Nanobody against a Neisseriaceae L,D-transpeptidase family protein: mutant notes

The target is an L,D-transpeptidase family protein from Neisseriaceae, and the binder is a nanobody. Residues are numbered sequentially along each chain as shown.

Target sequence: MHSGKTLWITLISLSLCAQAFGADPRKRKAVVDTKKAELCLEERCYPVLVGKDTPKGTFDLNIVKTDRRGYGGDVMSFKEDAKYLYAIHRVWTLKPEERRLERIASPNAADRYITHGCINVTDDVYEKLKSYFVVEIR

Starting binder sequence: QVQLVESGGGLVQPGRSLRLSCAASGYTVSNRYSAWYRQAPGKQRELVASINAFGATDYADSVKGRFTISRDNGKNTVYLQMNSLKPEDTAVYYCNVGSNTYWGQGTQVTVSS

This is the structural model for those sequences.
Amino acid sequence: MHSGKTLWITLISLSLCAQAFGADPRKRKAVVDTKKAELCLEERCYPVLVGKDTPKGTFDLNIVKTDRRGYGGDVMSFKEDAKYLYAIHRVWTLKPEERRLERIASPNAADRYITHGCINVTDDVYEKLKSYFVVEIR
Amino acid sequence: QVQLVESGGGLVQPGRSLRLSCAASGYTVSNRYSAWYRQAPGKQRELVASINAFGATDYADSVKGRFTISRDNGKNTVYLQMNSLKPEDTAVYYCNVGSNTYWGQGTQVTVSS
């Protein structure tokens, strides 16, 4: 009946309970600020196109391949509801009158509010995102 | 309905290998995020390995170089190859898909001399 005497309980994890915040801190994530219309990777931020209905939250990134024109071959879906598939994708080119390539280059965030909820990124940002796991949209 | 069936756990001696399998039904693993977590007694569940939609992988520091996550799209199955097992790898291992939405039942891995 002599057991459990050699026990060193480290209370470090309890005294640092603030470290139990984030759901998965080891996943590399992209952060989208919908007010600034920017996507940040580590310490660098890039202009993006968003919309007022861009969903907020934390989502996994999935690949959906598509032959639909204007998307460049695939998109990174992050949310689906009964009506829409929400994705990060390359600047959509099928409606040139919307001037999305000009808008994403604008320093003014108000010029970058054009989508129904998807997030458009430049081609180089799209390639960088392939090493990321999660998007947090604020 | 989504089902994840984990297998491959067991009792092994230190230095040996195990391969865990997570067979999915009702959920397609190709082009999607999958992960392995583990939970040892008295500890929080921790991420062990993940594979993103593009095939990029990430690992906890404690398993780097010893564990490999992979995916077989034809079998709709995610694997964890665990080499050079240590007593501190003893835990229940869980398959996770769908961003913490779907979990397997867990499979026990015990590494003991």

The structures here are computed models, and every outcome is a predicted change in binding rather than a measured one.

The first mutant carries Phe54→Trp in CDR2 of the binder: predicted binding is up sharply vs. the starting design. Phe54 sits against Ile63, Met76 and Lys130 of the target. Trp54 keeps all three neighbours and adds Leu61. The likely reason is size: the larger aromatic side chain covers more of this mostly greasy patch. Trp54 is carried forward, and this mutant becomes the incumbent.

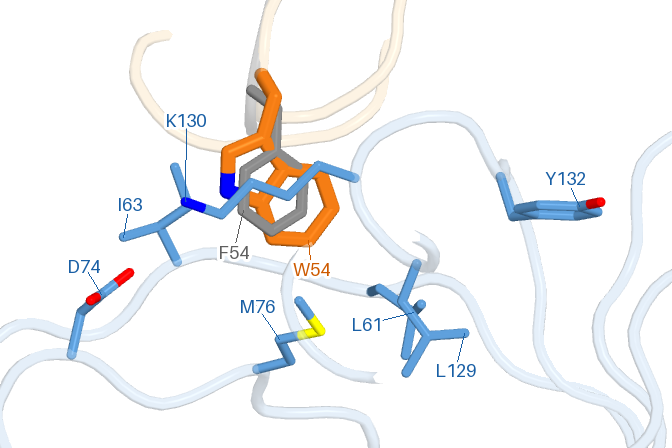
Close-up of Phe54→Trp, with the old side chain in gray, the new one in orange and target residues, including Leu61, Ile63, Met76 and Lys130, in blue. Throughout, dashed lines are the polar contacts of just the one model drawn; the text follows the consensus of the predictions, so the two can differ.

The next mutant takes Asp58→Gln, also in CDR2. For this binder, the substitution is predicted to hinder binding. Asp58 lies against the target's Phe133. Gln58 stays there, and its side chain also hydrogen-bonds to the backbone of Arg26 and Arg28. Meanwhile the binder's Leu47 loses its contact with Arg26. Gln has no negative charge to offer the basic stretch Arg26-Lys27-Arg28, which may cost more here than the new hydrogen bonds return. The incumbent keeps Asp58.

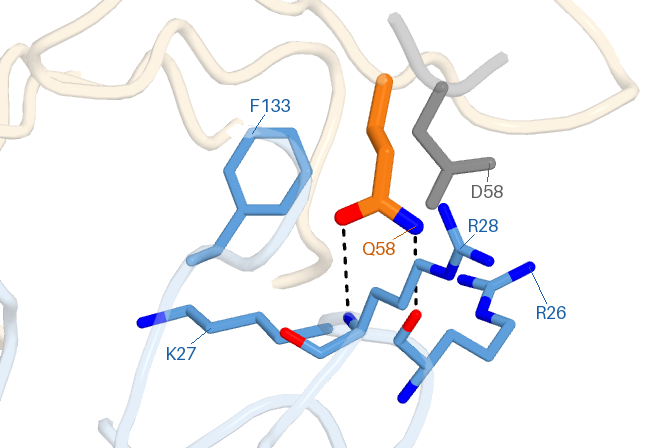
Close-up of Asp58→Gln beside target residues Arg26, Lys27, Arg28 and Phe133.

Two CDR1 substitutions come together in the next mutant, Arg32→Tyr and Tyr33→Arg. If the binder undergoes both, its complex with the target is predicted to form far less readily. Arg32 rests on the target's Asn62, and Tyr32 reaches Ile12 as well. Tyr33 lies against Arg26, Asp60 and Phe133, whereas Arg33 makes only slight contact with Asp60, Asn62 and Phe133. The binder also shifts on the target, costing Ser50 its contact with Phe133 and Ala53 its contact with Asn62. A positive charge at 33, close to the target's own Arg26, is a plausible part of the problem, but the pair can't be separated. Neither substitution is kept.

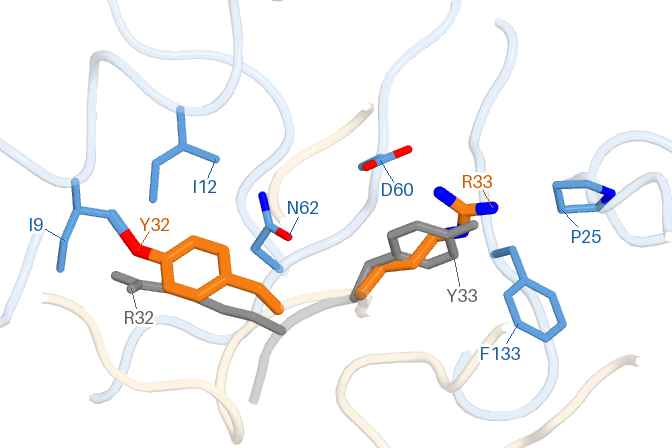
Close-up of Arg32→Tyr and Tyr33→Arg, the old binder laid onto the new pose, with target residues including Ile12, Asp60, Asn62 and Phe133.

The next mutant has Ala56→Ser in CDR2. For this variant, the predicted binding affinity declines. Ala56 is only lightly in touch with the target's Lys130, Ser131 and Phe133. Ser56 gains a side-chain hydrogen bond to the backbone of Lys130, which would normally look like an improvement. The contacts therefore don't explain the loss. Ala56 stays in the incumbent.

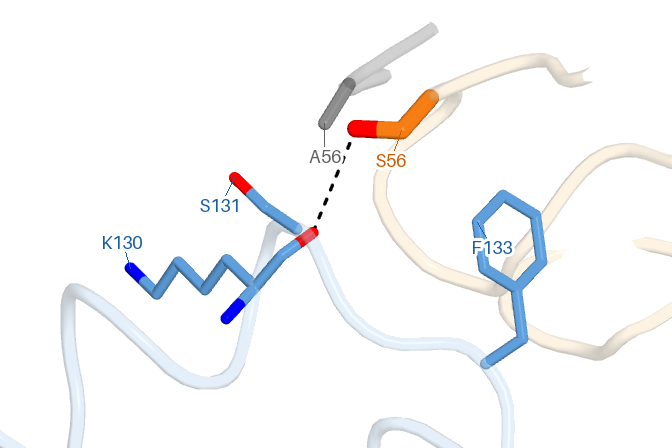
Close-up of Ala56→Ser near target residues Lys130, Ser131 and Phe133.

Ala53→Asn, again in CDR2, is the next substitution. The variant should bind the target much less tightly than the incumbent, according to the prediction. Ala53 nestles against Asn62 and Ile63 of the target. With Asn53 the model can't place the binder reliably, so there are no new contacts to interpret. Asn is bulkier and more polar than Ala, and it may simply fit poorly beside Ile63. Ala53 is retained.

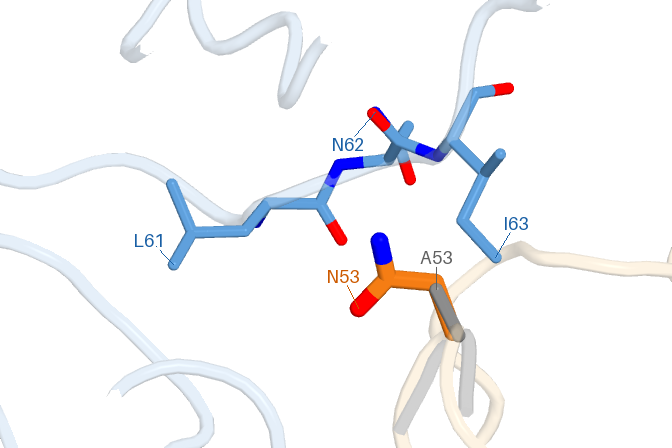
Close-up of Ala53→Asn, laid onto the earlier design's pose, with target residues Leu61, Asn62 and Ile63.

The next mutant pairs Tyr33→Val in CDR1 with Ala56→Asp in CDR2. Here's my read on the pair: probably a large loss in predicted affinity. Before the change, Tyr33 touches the target's Arg26, Asp60 and Phe133, while Ala56 has only light contact around Lys130 and Ser131. Afterwards neither residue has a dependable predicted position. Asp56 might be expected to suit nearby Lys130, so simple charge matching doesn't account for the result, and nothing shows which substitution does the harm. The incumbent stands.

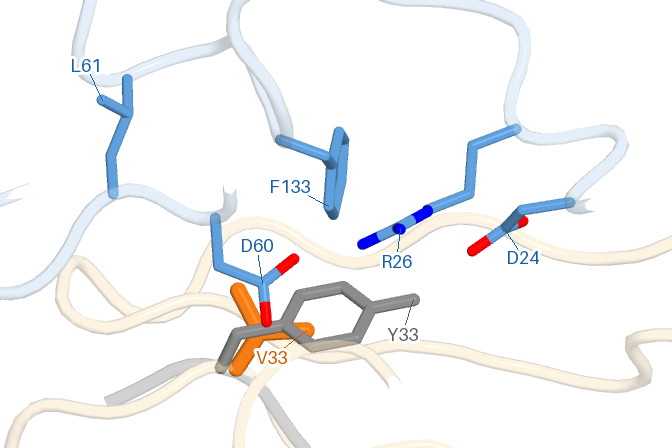
Close-up of Tyr33→Val from the paired mutant, laid onto the earlier design's pose, with target residues including Arg26, Asp60 and Phe133.

Next is Thr101→Glu in CDR3 of the binder: predicted binding is about flat vs. the incumbent. Neither Thr101 nor Glu101 makes a steady contact with the target. The one listed change is elsewhere, where Ala53 loses its contact with Asn62. A side chain that doesn't engage the target probably has little influence, even when it gains a charge. Thr101 remains.

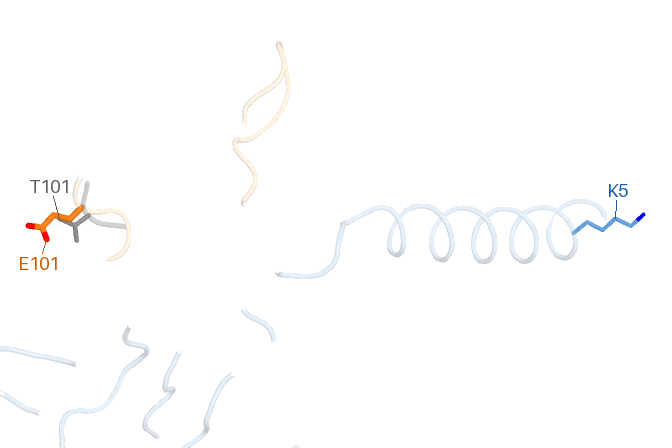
Close-up of Thr101→Glu, with target residue Lys5 drawn.

The next mutant combines Arg32→Thr in CDR1 with Ile51→Thr in CDR2. For this binder, the pair is predicted to hinder binding badly. Arg32 lies on the target's Asn62, and Thr32 replaces that broader contact with a hydrogen bond to the same residue. Position 51 is only lightly in touch with Phe133 both before and after. The pose moves, and Ala53 again loses Asn62. Swapping greasy Ile51 for a polar residue may contribute, but the two effects aren't isolated. Both substitutions are dropped.

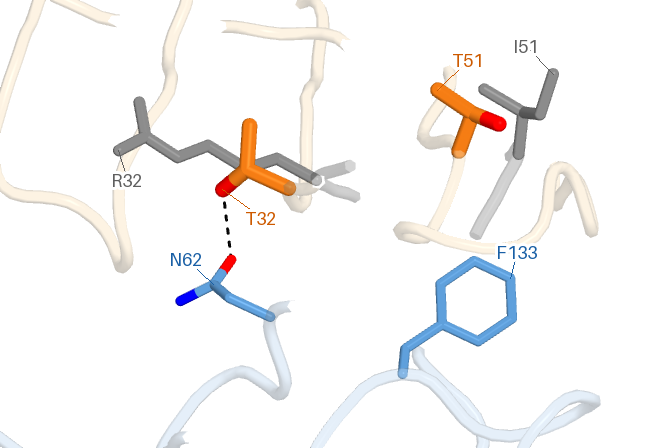
Close-up of Arg32→Thr and Ile51→Thr, with target residues Asn62 and Phe133.

The next mutant changes position 33 alone, Tyr33→Ile. If the binder undergoes this substitution, its complex with the target is predicted to form more readily. Tyr33 contacts Arg26, Asp60 and Phe133 of the target. Ile33 gives up Arg26 but keeps the other two. Elsewhere, Ala56 gains contact with Ser131 while Ala53 loses Asn62. A compact, greasy side chain probably suits the face of Phe133. The Val33 mutant doesn't contradict this, because it also carried Asp56. Ile33 joins Trp54 in the new incumbent.

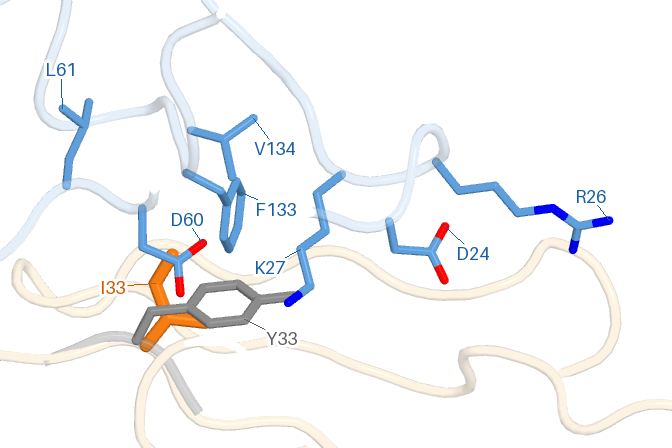
Close-up of Tyr33→Ile, with target residues including Arg26, Asp60 and Phe133.

Ile51→Tyr and Asp58→Trp, both in CDR2, make up the next mutant. For this variant, the predicted binding affinity declines steeply. In the incumbent, Asp58 now forms a salt bridge with the target's Arg28 as well as touching Phe133. Trp58 keeps Phe133 and gains Arg26, but the salt bridge is gone. Tyr51 has the same light contact with Phe133 as Ile51 did. The pose shifts too, with Ala53 regaining Asn62 and Ala56 losing Ser131. Losing the negative charge beside Arg28 is a likely cost, though Tyr51 may share the blame. The incumbent is unchanged.

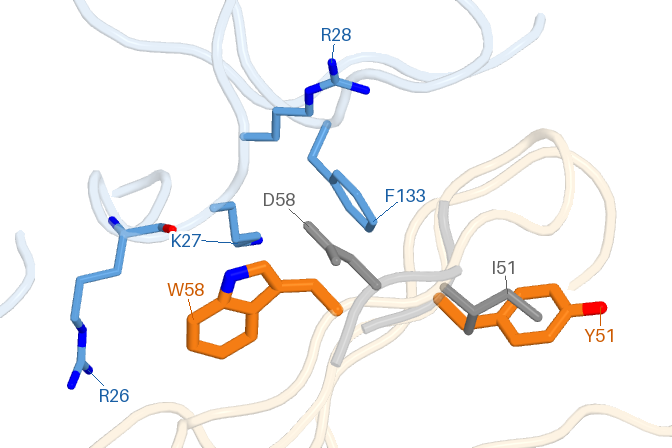
Close-up of Ile51→Tyr and Asp58→Trp, with target residues Arg26, Lys27, Arg28 and Phe133.

Asp58→Gln returns in the next mutant, this time alongside Ile33. The variant should bind the target about as well as the incumbent, by prediction. Asp58 gives up its salt bridge with Arg28, and Gln58 instead makes side-chain hydrogen bonds to the backbone of Arg26 and Arg28. It also lies against Lys27, Arg28 and Phe133. These polar contacts probably make up for the missing charge. In the earlier test Gln58 touched less of the basic loop and Leu47 lost Arg26, which may be why it fared worse there. With no clear gain, Asp58 stays.

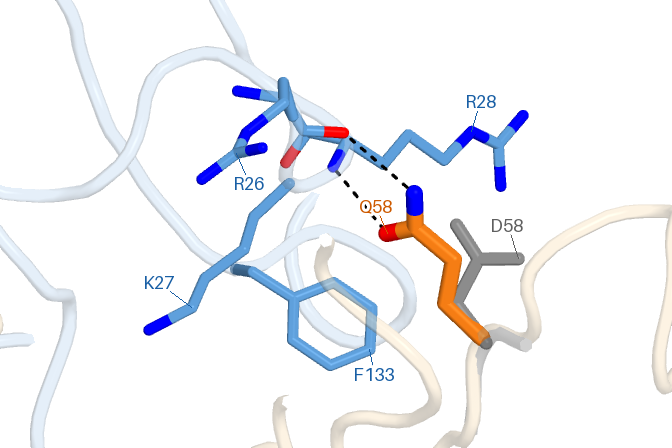
Close-up of Asp58→Gln in the Ile33 background, with target residues Arg26, Lys27, Arg28 and Phe133.

The next mutant reverts position 54, Trp54→Phe. Here's my read: probably no real difference in predicted affinity. Phe54 loses the target's Leu61 but keeps Ile63, Met76 and Lys130. At the same time, the binder's Tyr37 gains contact with Asp24, and the backbone of Arg45 hydrogen-bonds to Arg26. Those additions may offset the smaller aromatic ring. The advantage of Trp over Phe therefore seems to depend on the rest of the binder. The incumbent keeps Trp54.

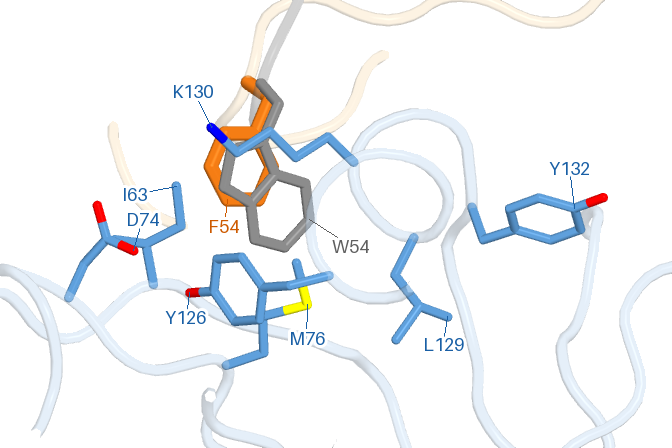
Close-up of Trp54→Phe, with target residues including Ile63, Met76 and Lys130.

Next comes Arg32→Phe in CDR1 of the binder: predicted binding is about flat vs. the incumbent. Arg32 has only a light touch on the target's Asn62, while Phe32 sits more firmly against it, and the pose shifts. An aromatic ring gains little that is specific from a polar Asn, which may be why the fuller contact brings no clear benefit. Arg32 stays.

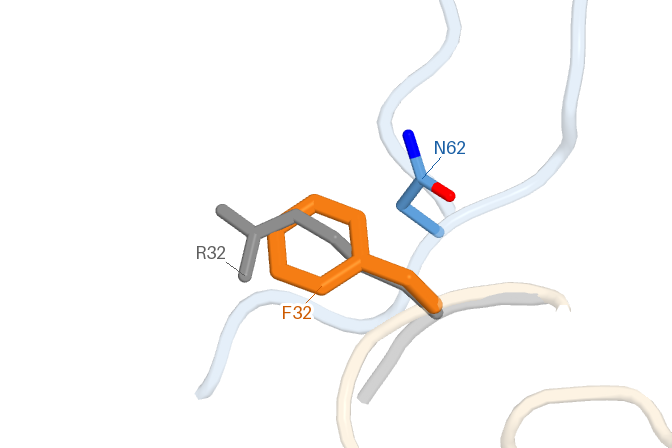
Close-up of Arg32→Phe beside target residue Asn62.

The next mutant joins two CDR2 substitutions, Ser50→Pro and Ala56→Ser. For this binder, the pair is predicted to help binding. Ser50 touches only Phe133 of the target, whereas Pro50 touches Lys27 too. Ser56 keeps Ala56's contact with Ser131 and adds a side-chain hydrogen bond to the backbone of Lys130. The pose shifts as well. Pro50 offers a greasier surface to Phe133, which may help. Ser56 alone did worse in the earlier Tyr33 background, but that doesn't settle its share here. Both substitutions enter the new incumbent.

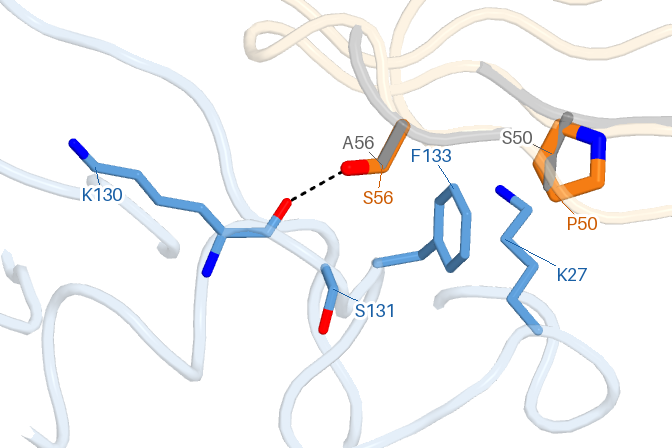
Close-up of Ser50→Pro and Ala56→Ser, the old binder laid onto the new pose, with target residues Lys27, Lys130, Ser131 and Phe133.

Ser56→Ile follows in CDR2. If the binder undergoes this substitution, its complex with the target is predicted to form less readily. Ile56 still rests on the target's Ser131, but the hydrogen bond to the backbone of Lys130 is lost. The pose shifts, and Asp58 loses its salt bridge with Arg28. Ile has no polar side-chain group to replace Ser's hydrogen bond, a likely part of the loss in this background. Ser56 is kept.

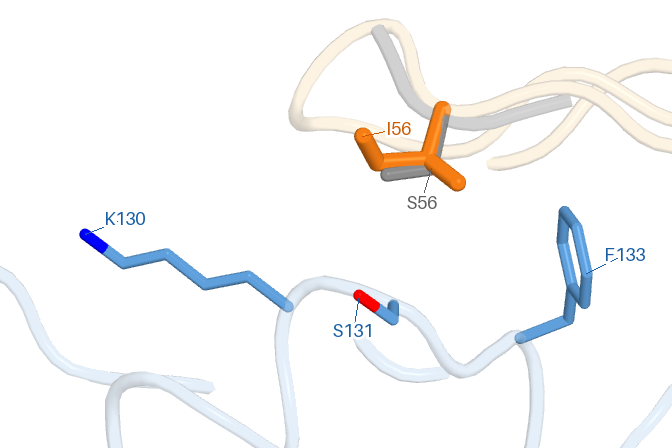
Close-up of Ser56→Ile, with target residues Lys130, Ser131 and Phe133.

The overall best is therefore the mutant with Tyr33→Ile, Ser50→Pro, Phe54→Trp and Ala56→Ser, predicted to bind far better than the starting design.

Final binder sequence: QVQLVESGGGLVQPGRSLRLSCAASGYTVSNRISAWYRQAPGKQRELVAPINAWGSTDYADSVKGRFTISRDNGKNTVYLQMNSLKPEDTAVYYCNVGSNTYWGQGTQVTVSS

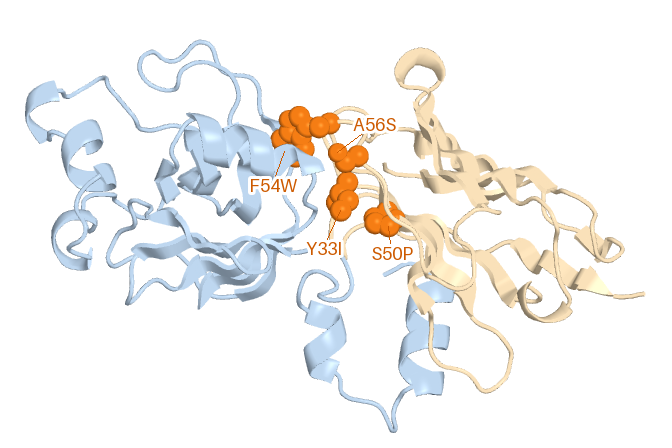
The whole final complex, with the target in pale blue, the binder in pale orange and the side chains that differ from the start as orange spheres.

For this target, the predictions favor a binder that puts a large aromatic at position 54, over Leu61, Ile63 and Met76. Trp is the safe choice, though Phe does about as well once Ile33 is present. Position 33 favors compact, greasy Ile against Phe133; Arg there looks risky, though it was tested only alongside Tyr32. Position 53 wants to stay small, as Ala, beside Asn62 and Ile63.

Position 58 faces the basic loop Arg26-Lys27-Arg28 and calls for a polar side chain. Asp can pair with Arg28, and Gln can match it in the Ile33 background. Trp58 is best avoided, with the caution that it came with Tyr51. Pro50 and Ser56 work as a pair, but their separate shares are unknown. With Pro50 in place, Ser56 is favored over Ile56.

Position 32 tolerates Arg or Phe, and position 101 accepts a charge without clear effect. Both mutants that change Ile51 do badly, each with a second substitution, so keeping Ile51 is the cautious choice. Asn31, Asn52 and Ser99 were never varied. In the final model they hydrogen-bond to Ile63, to the backbone of Lys130 and Tyr132, and to Asp60 respectively, which makes them sensible positions to preserve.